# Tuning an antibody against a bacterial carrier domain

The starting design is an antibody Fv set against a carrier domain-containing protein from Gammaproteobacteria. No binding was measured: every structure and effect described here comes from a structure prediction model.

Target: MNEGQVIELVKEVLVSDLDEITLETELNEDNWDSLAVVTFIALVNEKYDVVFPADKAIMAETVKDLLI

Starting design: VH: QVQLKQSDAELVKPGASVKISCKASGYTFTRFVIHWVKQKPEQGLDWIGYIIPLVGLTKYNEKFKDKVTLTADKSSSTASMHLNSLTSEDSAVYFCKRPFRGSDYWGQGTTLTVSS VL: DILMTQSHKFMSTSVGDRVSITCKASQDVEKYLAWYQQKPGRSPKVLIYSATKRYTGVPDRFTGSGSGTDFTLTISNVQSEDLTDYFCQQLGVSPYTFGVGTKLELK

A model of the two together, with the target as the first chain:
């Protein structure tokens, strides 16, 4: 996945067209709970046929950390 | 306020099994991952693994995969760790924790003593 | 598994001093390192995450530095309540391994 693909997936998970999502956007308790993590993993698999590592999604601190 | 309340200390014999529980309150239990940590005196901490209560997904440190089973009960907001085939090497304080940016929430610890 | 080495198990200091506690990873863990404080009979408390970022409510006398394999927790103006145990943990590669700890003692 490239930067634009990850940003679009995160926008879809967060359901936010009003927020500007960049690689530096913080993933915290307010926006990145277990539902967000599971949804992100499911979307990656649906769109790109890739099994995203759950621990990488759980431990991510910014959107950039999802570039693997 | 977020709390993780662990079950009481256990004194058990070698070869037995034990369940250590971690009851969450002050937040929606299914929103956050629960990690488990082992601490032996003078040896620091070992990361055991985590469970995602929302879906029951687990990950284990390979070192503990045959010793430990992690479960979560949504209806009681309780995560549990099951240890089997106990030996003296399992004697330790065990913590549950909910990792969190800005602050970390830990249970109070549960002391397990395995003795003949 | 990534080995986390804290080279000093014990360090002696005085109130008001500056002390540095080190942690070395056997492999590159980038920024993914946390520092914990633990008082006797208590659960650990996170001080630093991402090698350099202070958790909310942690006094500014605690400073994390380093990246890759070499990390330092620096305590400036040591207070009496700081005379306790400190652990590092790498969070870059599962399993998330800890250092064995450094006990900070008076004198």

Residues are numbered sequentially along each chain. Heavy-chain CDR-H1 and CDR-H3 meet an acidic target loop containing Glu26, Glu29 and Asp33, while CDR-H2 rests on helical residues, including Leu35, Val38, Asp55 and Ile58. The light chain reaches target Lys56, Met59, Glu61 and Asp65.

## 1. Heavy-chain R31N + F32R + R101H

Arg31 forms a salt bridge with target Asp33, and Phe32 lies against Glu29 and Asp33. Arg101 pairs with Glu26 and hydrogen-bonds to the target backbone.

The variant ranks lower than the start. Arg32 gains a salt bridge to Glu29, but Asn31 and His101 lose the original two, which may outweigh it.

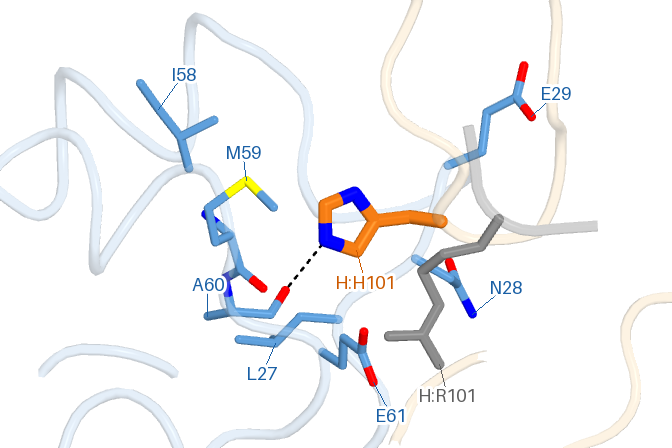
Heavy-chain R101H near target Met59 and Glu61, with the old side chain gray, the new one orange and target residues blue. Each close-up shows one of several predicted models, with close polar atoms joined by dashes; the text goes by what most predictions agree on, which may be fewer bonds.

## 2. Heavy-chain Y50R + L54E

Tyr50 rests on target Asp55 and Ile58 and hydrogen-bonds to the Asp55 backbone. Leu54 touches Ser34 and Leu35.

The pair is predicted to be severely damaging, and the model cannot place the antibody reliably. Putting charges at two packing positions probably disrupts the fit, though either could be responsible.

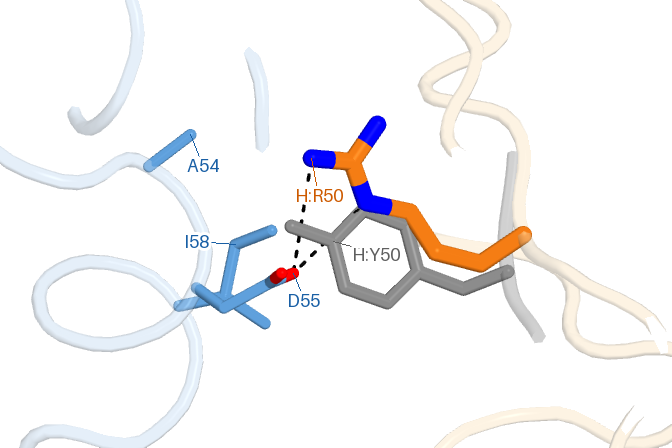
Heavy-chain Y50R beside target Ala54, Asp55 and Ile58.

## 3. Heavy-chain G102R

Gly102, in CDR-H3, has no consistent contact with the target.

The ranking hardly moves, so the start remains the current lead. Arg102 forms a salt bridge with target Glu26, while Arg101 trades a backbone hydrogen bond from Leu27 to Ile58. With Glu26 already paired, another arginine may add little.

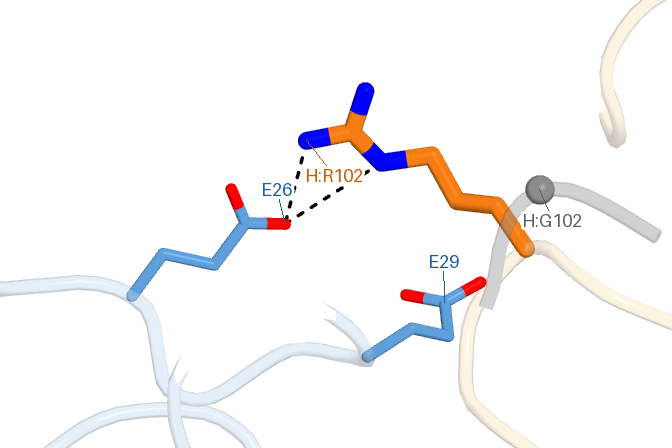
Heavy-chain G102R with target Glu26 and Glu29.

## 4. Heavy-chain V55Y

Val55 makes a nonpolar contact with target Val38.

Tyrosine is computed to be highly unfavorable, leaving no trustworthy binding geometry. Its polar hydroxyl may suit this greasy spot poorly.

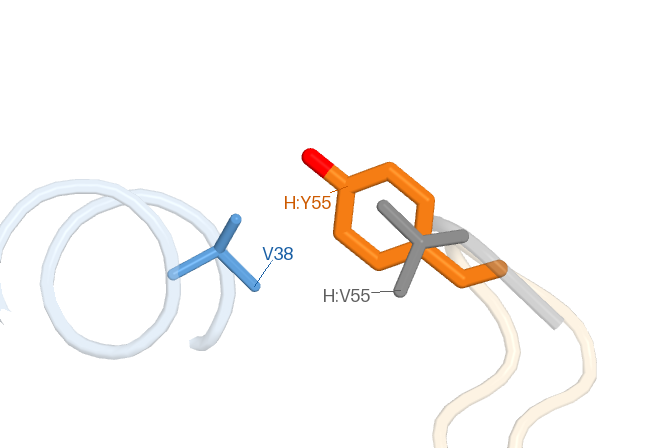
Heavy-chain V55Y next to target Val38.

## 5. Heavy-chain V55I + R101F + light-chain K31G

Heavy-chain Val55 touches target Val38 and Arg101 pairs with Glu26. Light-chain Lys31 pairs with Asp65.

The set is predicted to be tolerated, without gain, and is not kept. Ile55 still meets Val38, while Phe101 and light-chain Tyr96 settle against Met59. The added packing may offset the two lost salt bridges.

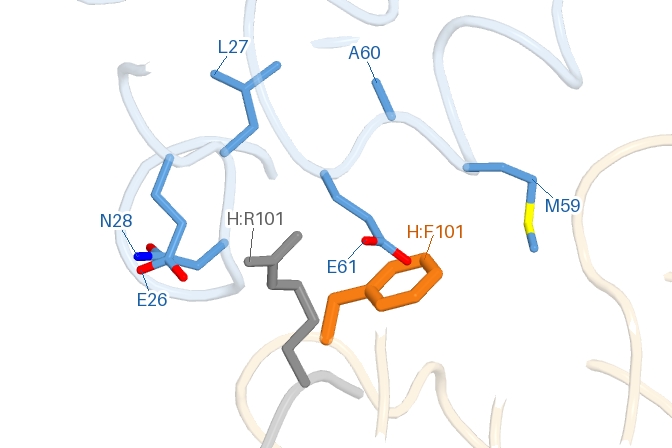
Heavy-chain R101F among target Glu26, Met59 and Glu61.

## 6. Heavy-chain F32Y + V33N

Phe32 lies against target Glu29 and Asp33, and Val33 touches Ile58.

This combination is expected to reduce affinity sharply, and no dependable complex emerges. Both mutations add polar groups at packed positions, but their effects cannot be separated.

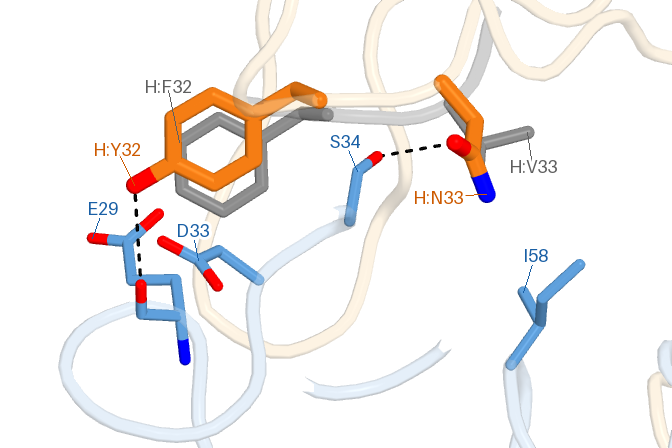
Heavy-chain F32Y + V33N near target Glu29, Asp33 and Ile58.

## 7. Heavy-chain R101P + G102R + light-chain Y32F

Heavy-chain Arg101 contacts target Glu26, Leu27 and Glu61, while Gly102 has no regular partner. Light-chain Tyr32 hydrogen-bonds to Asp65.

The trio ranks higher and becomes the current lead. Pro101 sits against Glu61, and Arg102 takes over the Leu27 backbone bond while touching Glu26 and Asn28. Light-chain Phe32 still leans on Asp65. Proline may stiffen CDR-H3 in a useful shape, although this step cannot apportion the credit.

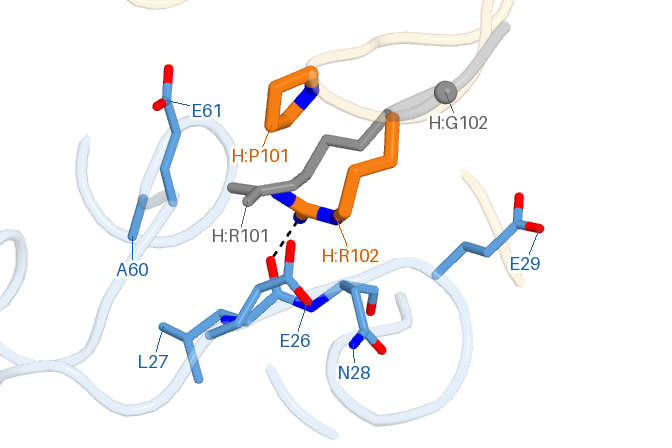
Heavy-chain R101P + G102R with target Glu26, Leu27, Asn28 and Glu61.

## 8. Heavy-chain F32D + L57Y + light-chain F32L

Heavy-chain Phe32 covers target Glu29 and Asp33, and Leu57 grazes Ala54. Light-chain Phe32 rests on Asp65.

The changes are computed to be unfavorable and are dropped. Tyr57 packs against Ala54, but both phenylalanine contacts fade, and heavy-chain Lys59 no longer packs against Asp55. Asp32 also brings negative charge to an acidic loop, a plausible cost.

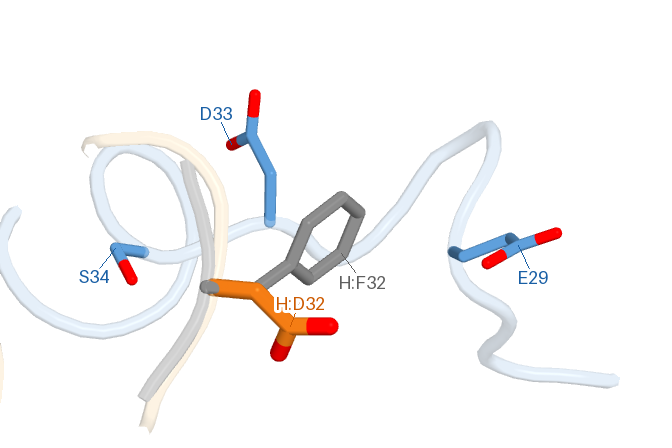
Heavy-chain F32D beside target Glu29, Asp33 and Ser34.

## 9. Heavy-chain P99F

Pro99, in CDR-H3, makes no lasting target contact.

Phenylalanine is expected to enhance affinity and joins the current lead. It reaches target Met59, while Phe100 gains contact with Asn28 and Glu29, and Arg102 pairs with Glu26. Tyr50 loses its backbone hydrogen bond. Covering the nonpolar methionine and reseating the loop probably both help.

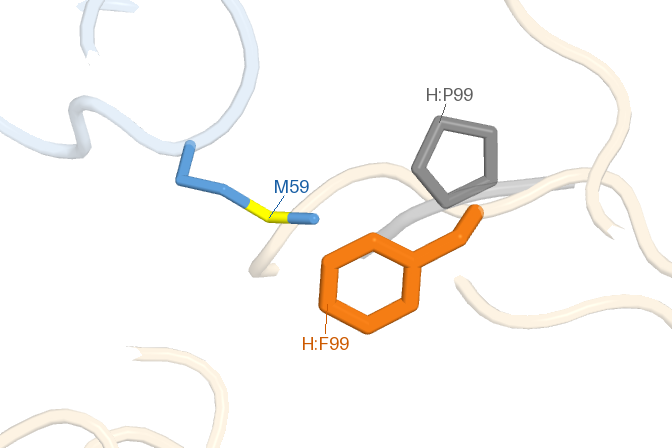
Heavy-chain P99F with target Met59.

## 10. Light-chain Y49D + L91I

Framework Tyr49 only brushes target Glu61, and Leu91 now only brushes Met59.

The variant ranks level with the current lead and is set aside. Asp49 puts a like charge near Glu61, and Ile91 stays peripheral. Heavy-chain Arg102 switches from Glu26 to Glu61, perhaps easing the repulsion.

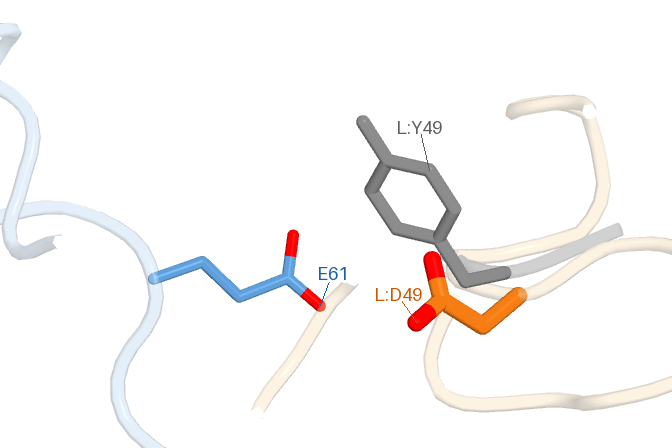
Light-chain Y49D near target Glu61.

## 11. Light-chain F32W + G92Y

Phe32 touches target Asp65, and the Gly92 backbone hydrogen-bonds to Lys56.

Both larger residues are predicted to be tolerated, but the current lead stands. Trp32 spreads across Met59, Glu61 and Asp65, and Tyr92 keeps the backbone bond. The contacts do not explain why broader coverage brings no gain.

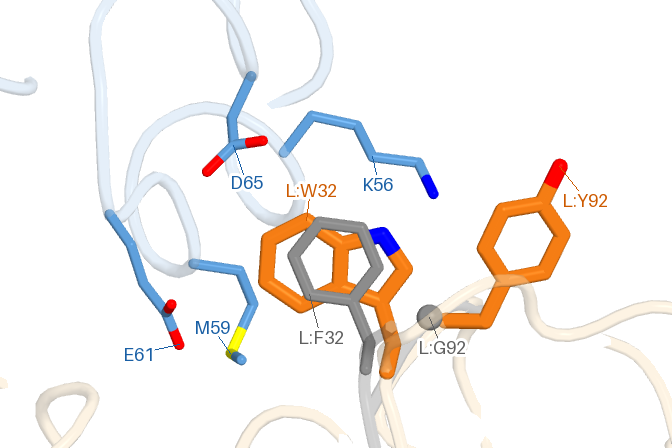
Light-chain F32W + G92Y with target Lys56, Met59, Glu61 and Asp65.

## 12. Heavy-chain V33M + V55F + F100V

Val33 touches target Ile58 and Val55 touches Val38. Phe100 spans Leu27, Asn28, Glu29 and Trp32.

The net effect is computed to be neutral, so none is adopted. Met33 and Phe55 keep their partners, while Val100 retains only Glu29, and gains and losses elsewhere may cancel. That phenylalanine fits at position 55 suggests tyrosine's problem is its hydroxyl rather than its ring.

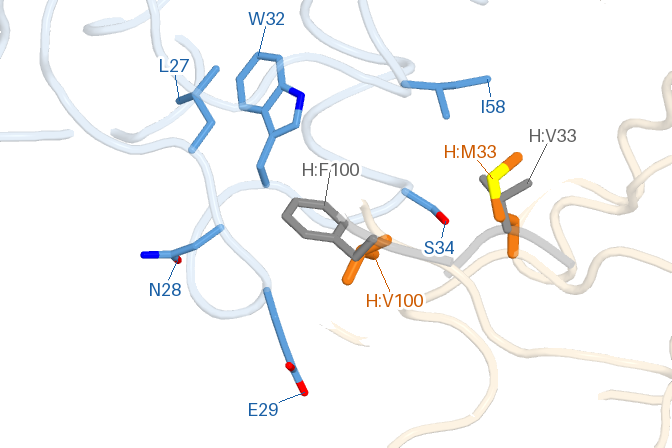
Heavy-chain F100V + V33M near target Glu29, Trp32 and Ile58.

## 13. Heavy-chain V33S + D104E

Val33 sits against target Ile58, whereas Asp104 has no stable target partner.

The pair is predicted to be advantageous and is carried forward. Ser33 only skims Ser34 and Ile58, and Glu104 makes no steady contact, so the benefit looks indirect. Tyr50 regains its Asp55 backbone bond, Arg31 adds one to Asp30, and Pro101 reaches Met59, though Arg102 stops packing against Glu26.

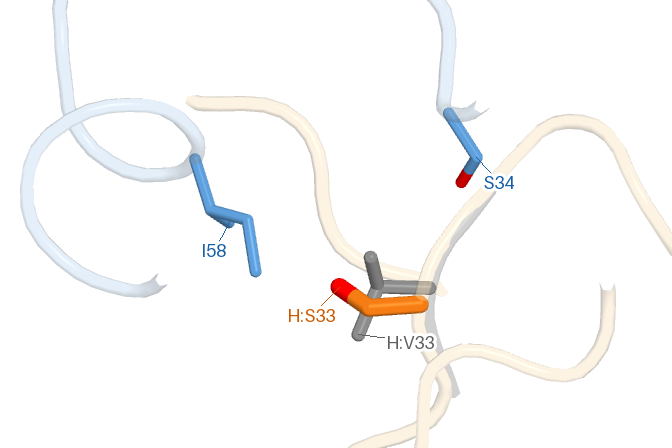
Heavy-chain V33S beside target Ser34 and Ile58.

## 14. Heavy-chain Y50K

Tyr50 lies across target Asp55 and Ile58, bonded to the Asp55 backbone.

Lysine ranks far lower and is discarded. It forms a salt bridge with Asp55, but Ile52, Val55 and Lys59 all lose packing contacts. The ring seems to seat CDR-H2 in a way that a charge pair cannot, consistent with step 2.

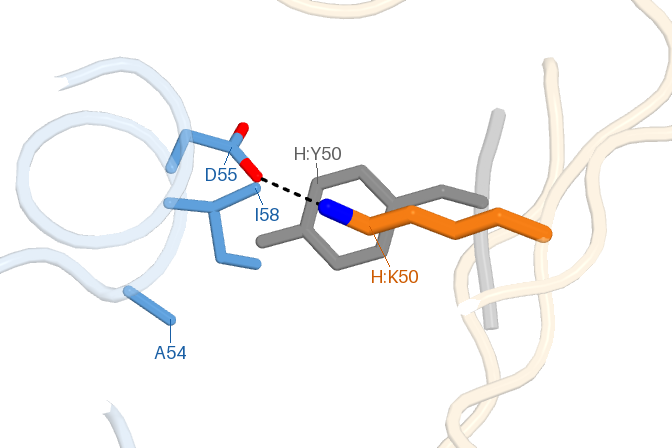
Heavy-chain Y50K with target Ala54, Asp55 and Ile58.

## 15. Light-chain K53H

Lys53, in CDR-L2, has only glancing contact with target Glu26 and Glu61.

Predicted affinity is essentially unchanged, and the current lead stays. His53 has no consistent partner, suggesting that this edge position contributes little.

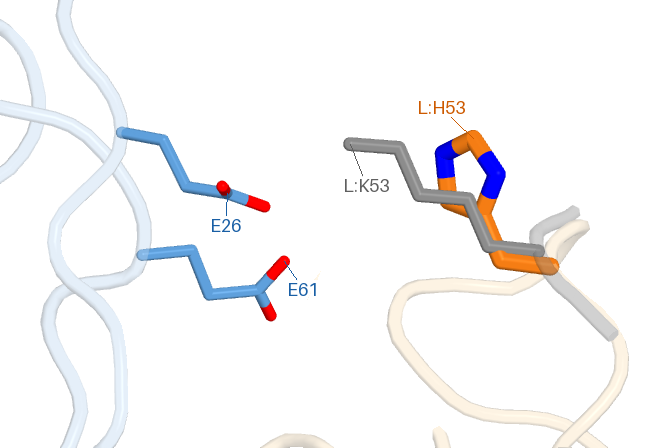
Light-chain K53H near target Glu26 and Glu61.

## 16. Heavy-chain P101R

Pro101 nestles against target Met59 and Glu61.

Restoring arginine is predicted to be very damaging, so proline stays. Arg101 pairs with Glu61 but leaves Met59, while Phe100 loses Trp32 and Arg102 loses its Leu27 bond. Arginines at both 101 and 102 are tolerated in step 3, so the reworked loop may have come to depend on proline's shape.

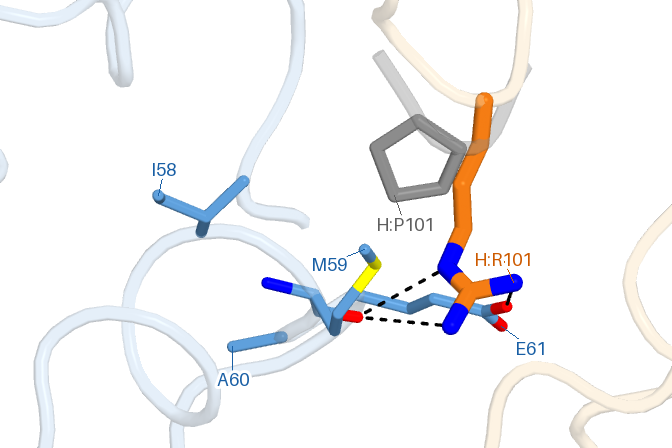
Heavy-chain P101R among target Ile58, Met59 and Glu61.

## What this target wants

The best design is the one from step 13, carrying heavy-chain V33S + P99F + R101P + G102R + D104E and light-chain Y32F. It ranks far higher than the start, with a confidently modelled interface.

Final design: VH: QVQLKQSDAELVKPGASVKISCKASGYTFTRFSIHWVKQKPEQGLDWIGYIIPLVGLTKYNEKFKDKVTLTADKSSSTASMHLNSLTSEDSAVYFCKRFFPRSEYWGQGTTLTVSS VL: DILMTQSHKFMSTSVGDRVSITCKASQDVEKFLAWYQQKPGRSPKVLIYSATKRYTGVPDRFTGSGSGTDFTLTISNVQSEDLTDYFCQQLGVSPYTFGVGTKLELK

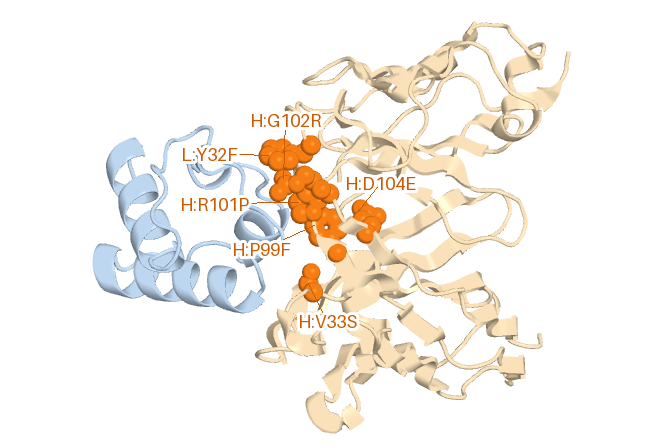
The final complex, with the target pale blue, the binder pale orange and mutated side chains as orange spheres.

The predictions favor packing over the target's Ile58 and Met59. On the heavy chain, that means Tyr50 against Asp55 and Ile58, Phe99 against Ile58 and Met59, and proline at 101 in the reworked loop. These three have the clearest support from single mutations. Position 55 suits a nonpolar side chain facing Val38, while serine suffices at 33.

Around that center, the favored design meets the acidic loop with heavy-chain Arg31, Phe32, Arg98 and Arg102, and Asp55 with Lys59. Light-chain Lys31 and Phe32 face Asp65, though the light chain tolerates considerable variation.

The predictions argue against tyrosine at heavy-chain 55 and, less directly, against polar replacements for heavy-chain Phe32 or Leu54. Above all, they discourage trading a well-packed residue for a positive charge: despite this target's acidity, new salt bridges at heavy-chain 50 and 101 come with large computed losses.